The nanobody (VHH) studied here covers a mixed surface of helices and loops on the putative CRISPR system CASCADE complex protein CasB from Anaerococcus. The patch joins the N-terminus of the target chain, a central loop with the helix that follows it, and a region near the C-terminus. All structures and effects on binding are computed rather than measured, and they may be mistaken.

Target sequence: MNKETNVYKTSKHILTYLENTKKESSTKAILAQLRNSINKDLGENIESLAFIFSMIPEDKLGTGKNLNYYEQTILTTLQLYAIYQQGVDRSVIYRNEDFPYKSLGQSLRSLRNPEDKSANKSVDLRFNSLISSPNYRMLEYRLRQIIKLLKAKSEEQVDFFSLSNDLYAYLLGDVNPIRIKWARDYYWNITR

Starting nanobody: QVQLQESGGGLVQAGGSLRLSCAASGTIDSIVATGWYRQAPGKEREFVATIFLFGGTNYADSVKGRFTISRDNAKNTVYLQMNSLKPEDTAVYYCAVILENPDGPGLEYAYWGQGTQVTVSS

In silico complex, binder last:
Amino acid sequence: MNKETNVYKTSKHILTYLENTKKESSTKAILAQLRNSINKDLGENIESLAFIFSMIPEDKLGTGKNLNYYEQTILTTLQLYAIYQQGVDRSVIYRNEDFPYKSLGQSLRSLRNPEDKSANKSVDLRFNSLISSPNYRMLEYRLRQIIKLLKAKSEEQVDFFSLSNDLYAYLLGDVNPIRIKWARDYYWNITR
Amino acid sequence: QVQLQESGGGLVQAGGSLRLSCAASGTIDSIVATGWYRQAPGKEREFVATIFLFGGTNYADSVKGRFTISRDNAKNTVYLQMNSLKPEDTAVYYCAVILENPDGPGLEYAYWGQGTQVTVSS
């Protein structure tokens, strides 16, 4: 499977720009606009949309009144990044030349205590609810909640580029491989 | 602008097997799924199987357990392995690519192959 899809590459391009410039006041404003765009209609998100449309390849931009799946994937990915990096000086983006891909399940595994199953009841319920999300709107909500927990409880780096692939797969209806991947990676330490 | 070339059709006895190939070329970056459809004489075209960009698959009930769809990304080729063939499987088989609708949410069938004949004799 080719992991470096168009959404992966675009997410990598945009997030690399944002991470490299995150101390600049203009980037801080963009990140705040992205956080403020959550749960708002498109007409209420003009600043965030202007940024996204300026960074997305022209041949991937839509012409309709609703975002296409490509645009929606990029928006969600950037919103999650904007939340996760807020108030954090270190890099929050996972990068590794030898192991370039890290699933969300791998990152969320850091929330588990392998030696105390009773301590994992709450986070396991959240994780199971996340992977069982019935639609993209609910997935986005549950992702925001669990990534805030991850931020509060860890210094884990997240592979937002691979995450954008998984979000796109969800919009396409291509969900079962993603659910299985996340679950296998999240529960790994428990079964071994 | 995607070009699709089906191959692998032919005549086979009931209980036999065939493997269809659908090779894609051109501007394939937009393909989010590839499907197989079939049309028997005097009948409407019907869904057989689909494979999505990230590996999800769907099958028509009439072929579940007998047919397997797969993809070789290096060759940009989608395969339909057809086992335990029945005379009822006789049809022209078409591959089709599904693109994301660029102008809003949704998917659309954008390109179809020319078709390949599969004939299952009793």

Both chains are numbered sequentially, with no antibody numbering scheme. In the starting model, CDR2 lies against target residues T5, N165, Y168, A169 and D174, CDR1 touches target L172, and CDR3 meets target T63, N66, N68, Y69, Y70 and Y168. Every edit is in the binder. Each variant is compared with the parent, the best design up to that point, and an edit is carried forward only if it improves on that parent.

Changing G to P at position 55 in CDR2 is expected to reduce affinity sharply. The glycine only grazes target M1, D174 and P177, and the variant has no reliable bound model. Proline restricts the backbone and may distort a turn whose flanking residues, F54 and G56, both hydrogen bond to target D174.

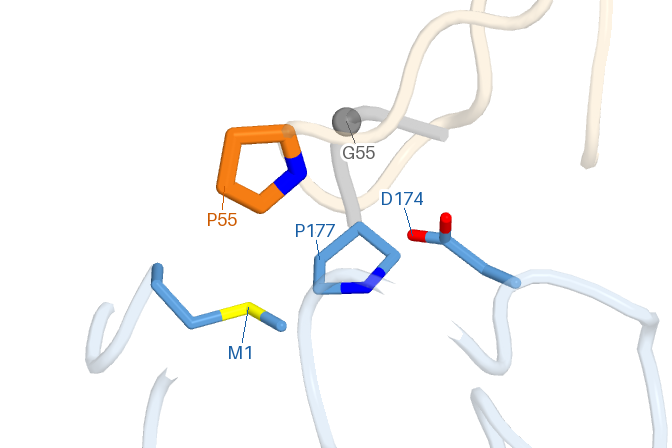
G to P at position 55 near target M1, D174 and P177, with the old side chain in gray, the new one in orange and target residues in blue. Here and below, any dashes link polar atoms that lie close in one sampled model; the text counts only contacts that most of the models share.

With D to F at position 29 in CDR1, predicted binding is much weaker. The aspartate makes only fleeting contact with target K60, and the phenylalanine variant cannot be placed with confidence. Trading an acid for a bulky nonpolar ring may remove a favorable charge near that lysine.

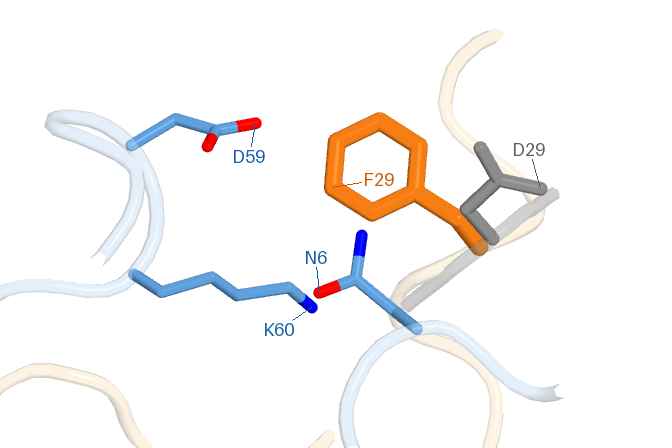
D to F at position 29, with target N6, D59 and K60.

The edit F to Y at position 54 in CDR2 is predicted to be deleterious. The phenylalanine rests against target T5, N165, Y168 and A169 while its backbone hydrogen bonds to D174. Tyrosine adds only a hydroxyl, yet the binding mode becomes uncertain, suggesting that the site has little room or no partner for a polar tip.

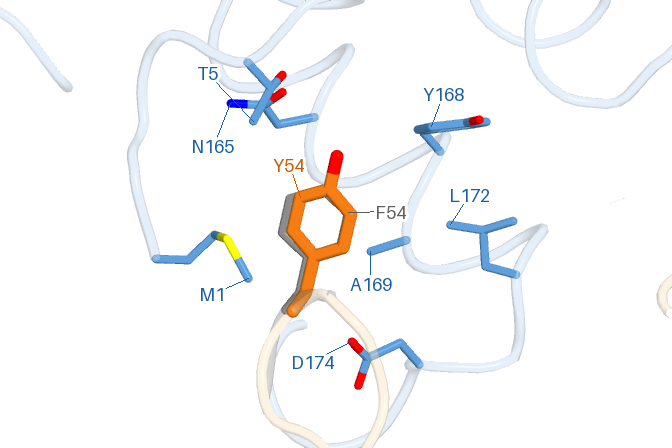
F to Y at position 54, with target residues including T5, N165, Y168 and A169.

A variant with G to M at position 55 is predicted to bind worse. No dependable complex emerges to show whether methionine extends the glycine's faint contacts with target M1, D174 and P177. Since both a flexible and a rigid replacement fare poorly, the turn may need glycine's small size or backbone freedom.

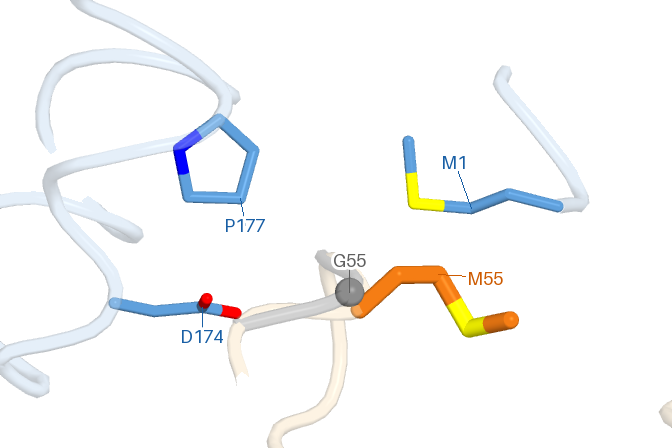
G to M at position 55, with target M1, D174 and P177.

Replacing F with K at position 54 is expected to reduce affinity greatly. The ring that fits among target T5, N165, Y168 and A169 is gone, and the model gives no trustworthy placement. Although target D174 is nearby, a charged, flexible chain is probably a poor substitute at a site that favors a flat nonpolar group.

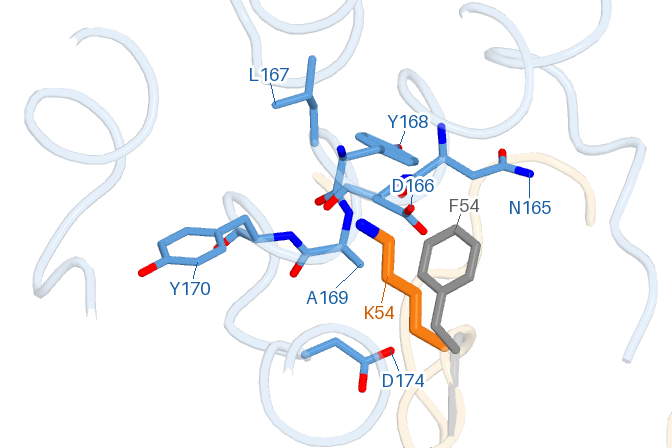
F to K at position 54, laid onto the parent's pose, with target residues including N165, Y168, A169 and D174.

For E to T at position 100 in CDR3, the predicted effect is strongly deleterious. The glutamate lies against target N68 and Y69 and hydrogen bonds to Y168 and to the backbone of Y69 and Y70, linking two parts of the site. The variant's orientation is unresolved, and threonine is probably too short, and lacks the charge, to sustain this network.

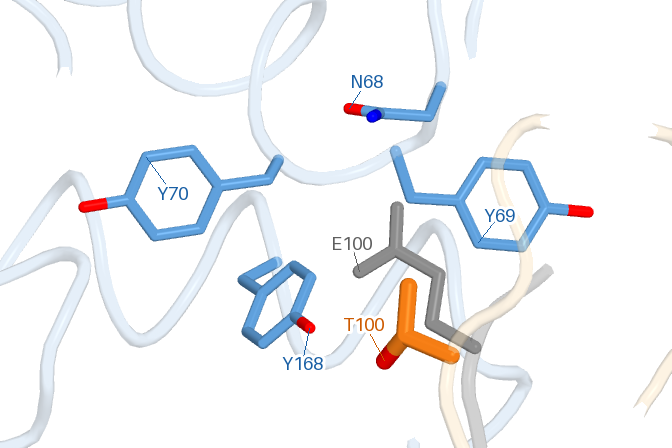
E to T at position 100, laid onto the parent's pose, with target N68, Y69, Y70 and Y168.

Predicted binding is far weaker after L to S at position 53 in CDR2. The leucine leans on target Y168, whereas the serine variant has no well-defined bound arrangement. A small polar side chain would offer little nonpolar surface to that ring and might also support the loop less well.

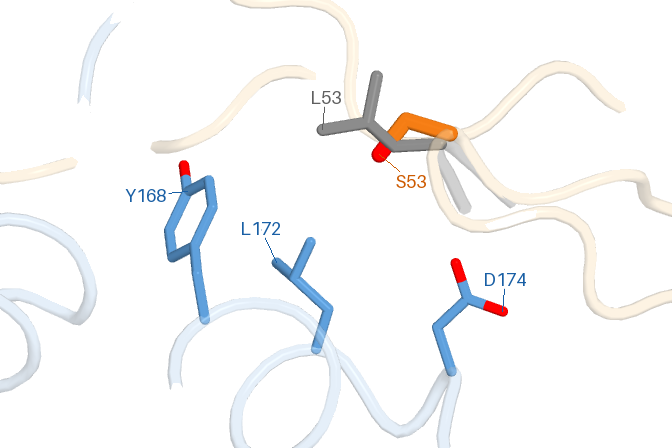
L to S at position 53, laid onto the parent's pose, with target Y168, L172 and D174.

Changing F to L at position 52 in CDR2 is expected to reduce affinity. Both side chains sit against target D174, so the contacts do not explain the difference. The broader aromatic ring may fill the space more completely.

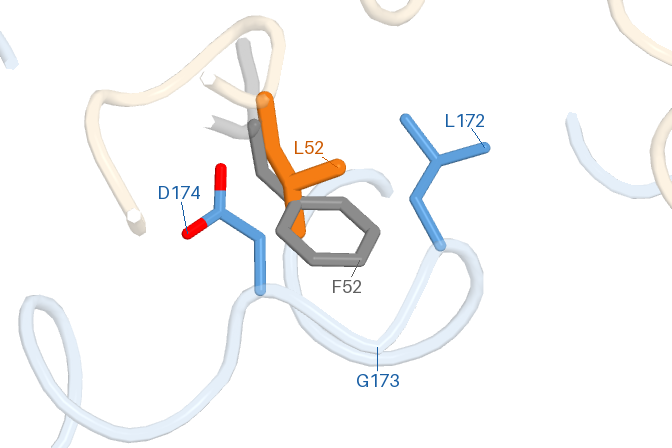
F to L at position 52, with target L172, G173 and D174.

The variant carrying L to A at position 107 in CDR3 is predicted to bind much worse. Leucine covers part of target Y69, and with alanine the complex is no longer modelled reliably. A methyl group probably cannot reach far enough to keep this hydrophobic contact.

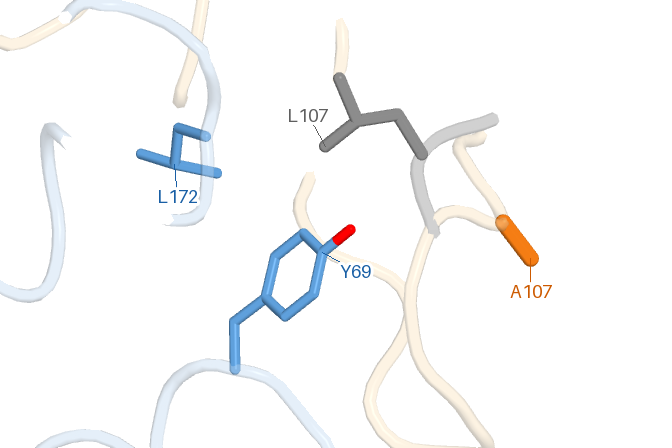
L to A at position 107, with target Y69 and L172.

The edit S to D at position 30 in CDR1 is predicted to be beneficial. Serine only brushes target K60, while aspartate forms a salt bridge with it. This charge pairing is the likely source of the gain, and the variant becomes the parent.

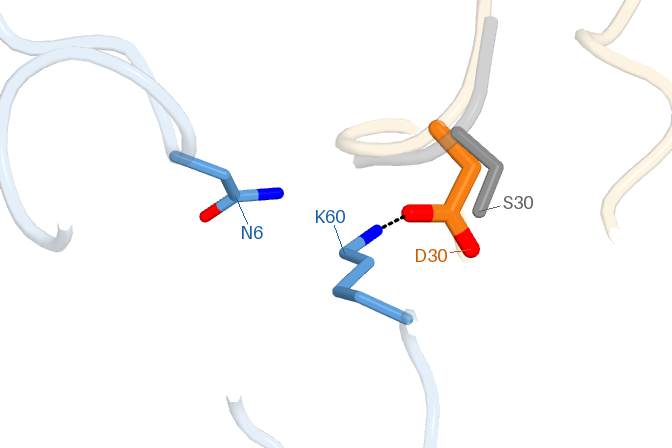
S to D at position 30, with target N6 and K60.

With F to I at position 54, affinity is expected to fall steeply. In this parent the phenylalanine contacts target T5, N165, A169 and D174 and keeps its backbone hydrogen bond to D174. The isoleucine variant yields no credible pose. Taken with tyrosine and lysine, this suggests that the site needs both the flat shape and the nonpolar character of phenylalanine.

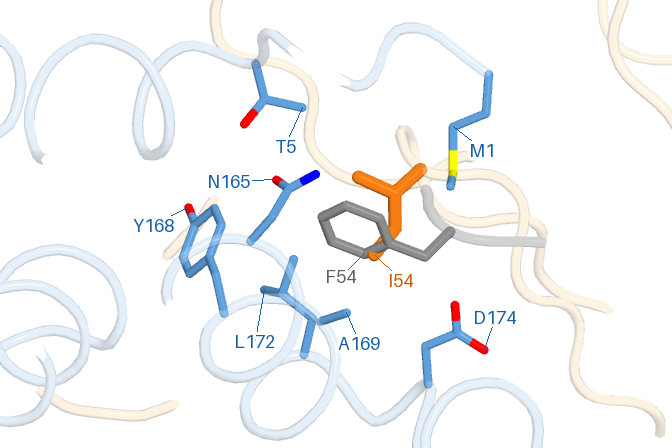
F to I at position 54, with target residues including T5, N165, A169 and D174.

Substituting F with P at position 52 is predicted to be highly deleterious. The ring that meets target D174 is removed, and the binder's placement becomes doubtful. Like leucine, proline supplies less surface, and its constrained backbone may also disturb the start of CDR2.

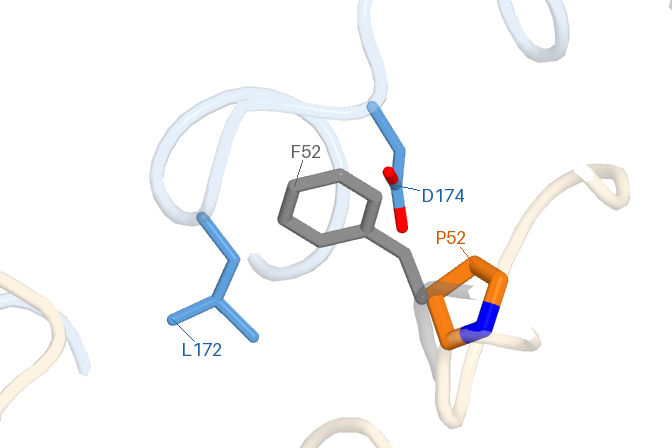
F to P at position 52, with target L172 and D174.

Predicted binding is stronger with P to Y at position 102 in CDR3. Proline contributes only a backbone hydrogen bond to target N68. Tyrosine keeps that bond, lies against target K60 and Y70, and hydrogen bonds to target N6. Elsewhere, binder D103 gains a backbone-to-backbone bond with target T63, while binder D30 loses its salt bridge and E100 loses its contacts with target Y69. The added aromatic surface appears to outweigh these losses, and the edit joins D30 in the parent.

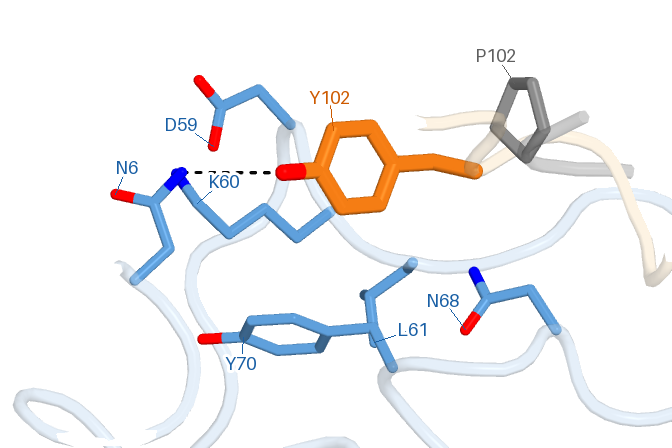
P to Y at position 102, with target residues including N6, K60, N68 and Y70.

A variant with I to T at position 28 in CDR1 is predicted to bind far worse. The isoleucine has no persistent contact with the target, and the variant lacks a convincing bound model, so contacts give no explanation. The hydrophobic side chain may help hold CDR1 in shape.

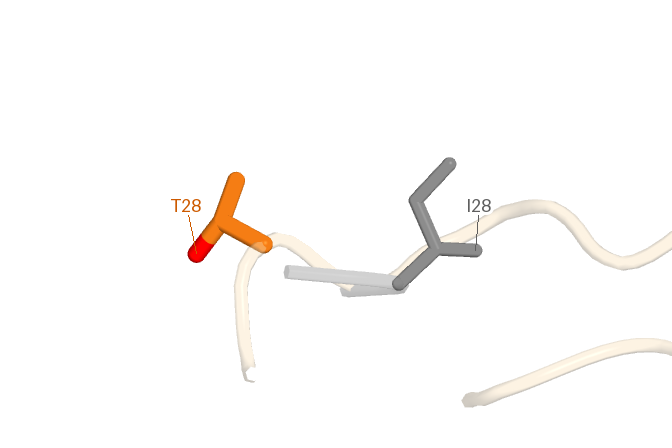
I to T at position 28, laid onto the parent's pose, with no target residue close enough to draw.

Changing L to K at position 99 in CDR3 is expected to enhance affinity. Neither residue steadily touches the target, so the effect is probably indirect. Binder D30 regains its salt bridge with target K60, though it also approaches the like-charged D59, and binder V32 now meets target Y168. Binder D103 loses its backbone-to-backbone bond with target T63, and P105 leaves target N66. The lysine is carried into the parent alongside D30 and Y102.

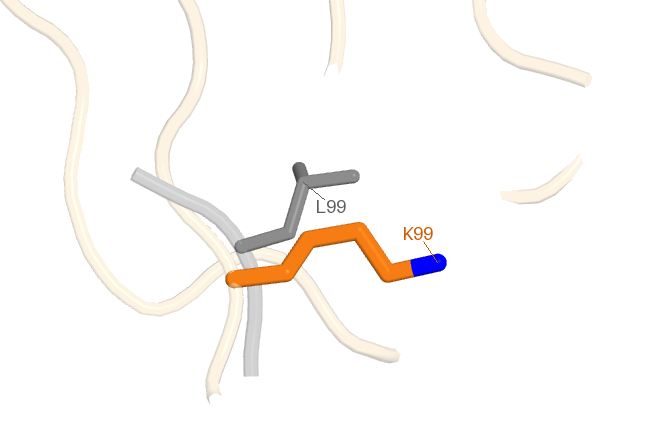
L to K at position 99, with no target residue close enough to draw.

The edit G to T at position 104 in CDR3 is predicted to be neutral. Glycine skims target N66, threonine makes no lasting contact, and binder P105 loses its contact with target Y69. The position seems to tolerate a small side chain without profiting from it, and the parent keeps glycine.

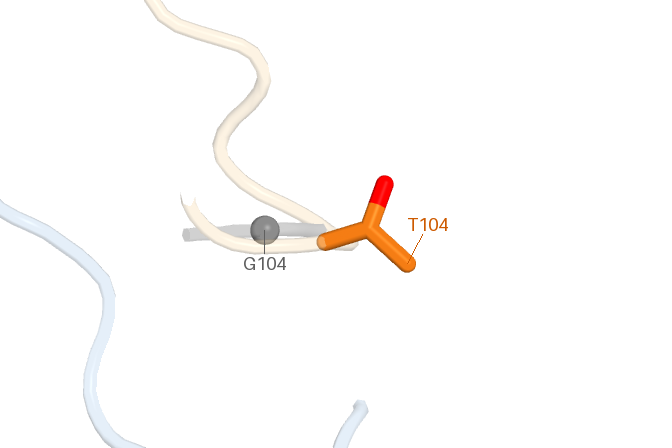
G to T at position 104, with no target residue close enough to draw.

After Y to E at position 102, predicted binding is weaker. The tyrosine's contacts with target K60 and Y70 and its backbone bond to N68 give way to backbone hydrogen bonds with target T63. Binder D29 gains hydrogen bonds to target N6 and K60, and L53 gains contact with target Y168, but these apparently do not compensate. As in the comparison with proline, the aromatic ring seems to be what this position rewards.

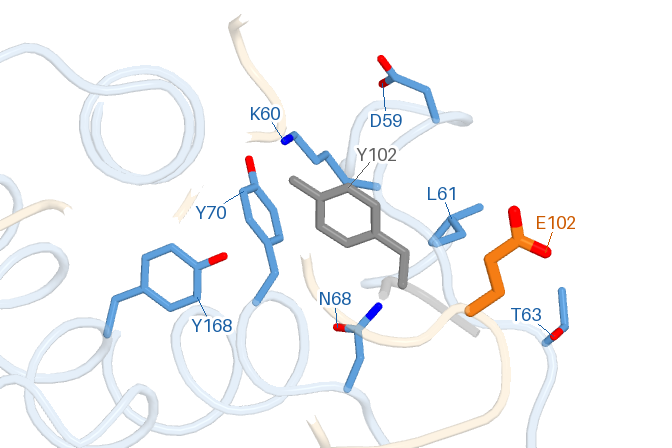
Y to E at position 102, with target residues including K60, T63, N68 and Y70.

Replacing G with F at position 56 in CDR2 is expected to reduce affinity. The backbone hydrogen bond to target D174 survives, and the ring adds contacts with target D174 and P177. Binder D29 also gains a salt bridge with target K9, and F54 reaches target I178. However, F54 leaves target T5, and both P105 and L107 leave target Y69. The extra bulk may shift the binder, trading established contacts for less useful ones.

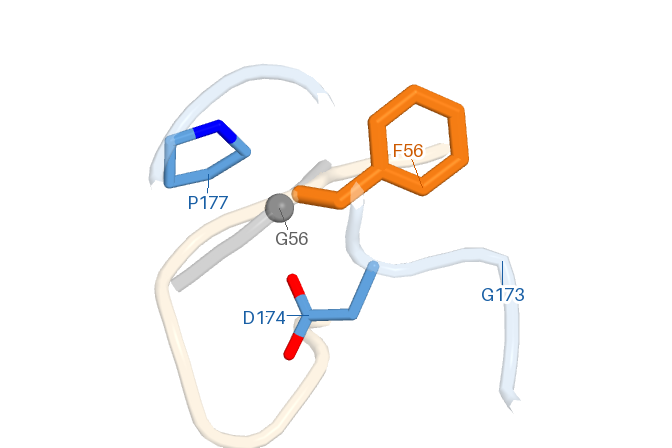
G to F at position 56, with target G173, D174 and P177.

The best design combines S to D at position 30, P to Y at position 102 and L to K at position 99. It is predicted to bind far better than the starting nanobody, and its interface is modelled with confidence.

Final nanobody: QVQLQESGGGLVQAGGSLRLSCAASGTIDDIVATGWYRQAPGKEREFVATIFLFGGTNYADSVKGRFTISRDNAKNTVYLQMNSLKPEDTAVYYCAVIKENYDGPGLEYAYWGQGTQVTVSS

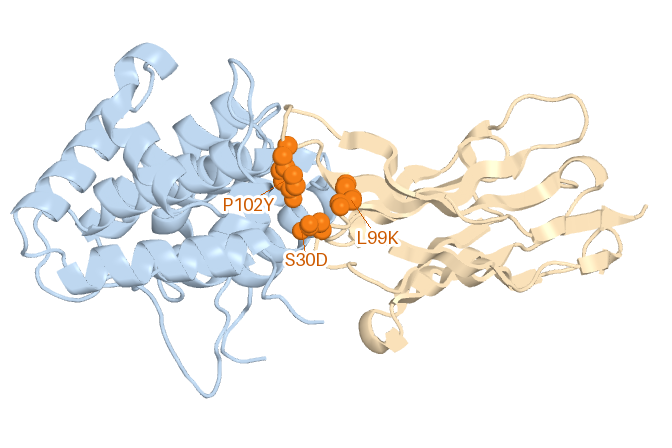
The whole final complex, with the target in pale blue, the binder in pale orange and the side chains that differ from the start as orange spheres.

For this target, the predictions favor a CDR2 with phenylalanine at position 54 against target T5, N165 and A169, an aromatic ring at 52 against target D174, and leucine at 53. Glycines at 55 and 56 suit the turn, whose backbone hydrogen bonds to D174. In CDR3 they favor a long acidic side chain at 100 to link target Y69, Y70 and Y168, tyrosine at 102 against target K60 and Y70, and a sizeable hydrophobic residue at 107 against target Y69. In CDR1, aspartate at 30 pairs with target K60, and aspartate at 29 is preferred to phenylalanine. Isoleucine at 28 and lysine at 99 are also favored, although neither steadily contacts the target.

The predictions argue against proline at 52 or 55, added bulk at 55 or 56, shorter side chains at 53, 100 or 107, and an acid in place of the ring at 102. At position 54 they disfavor every replacement tried, even the closely related tyrosine.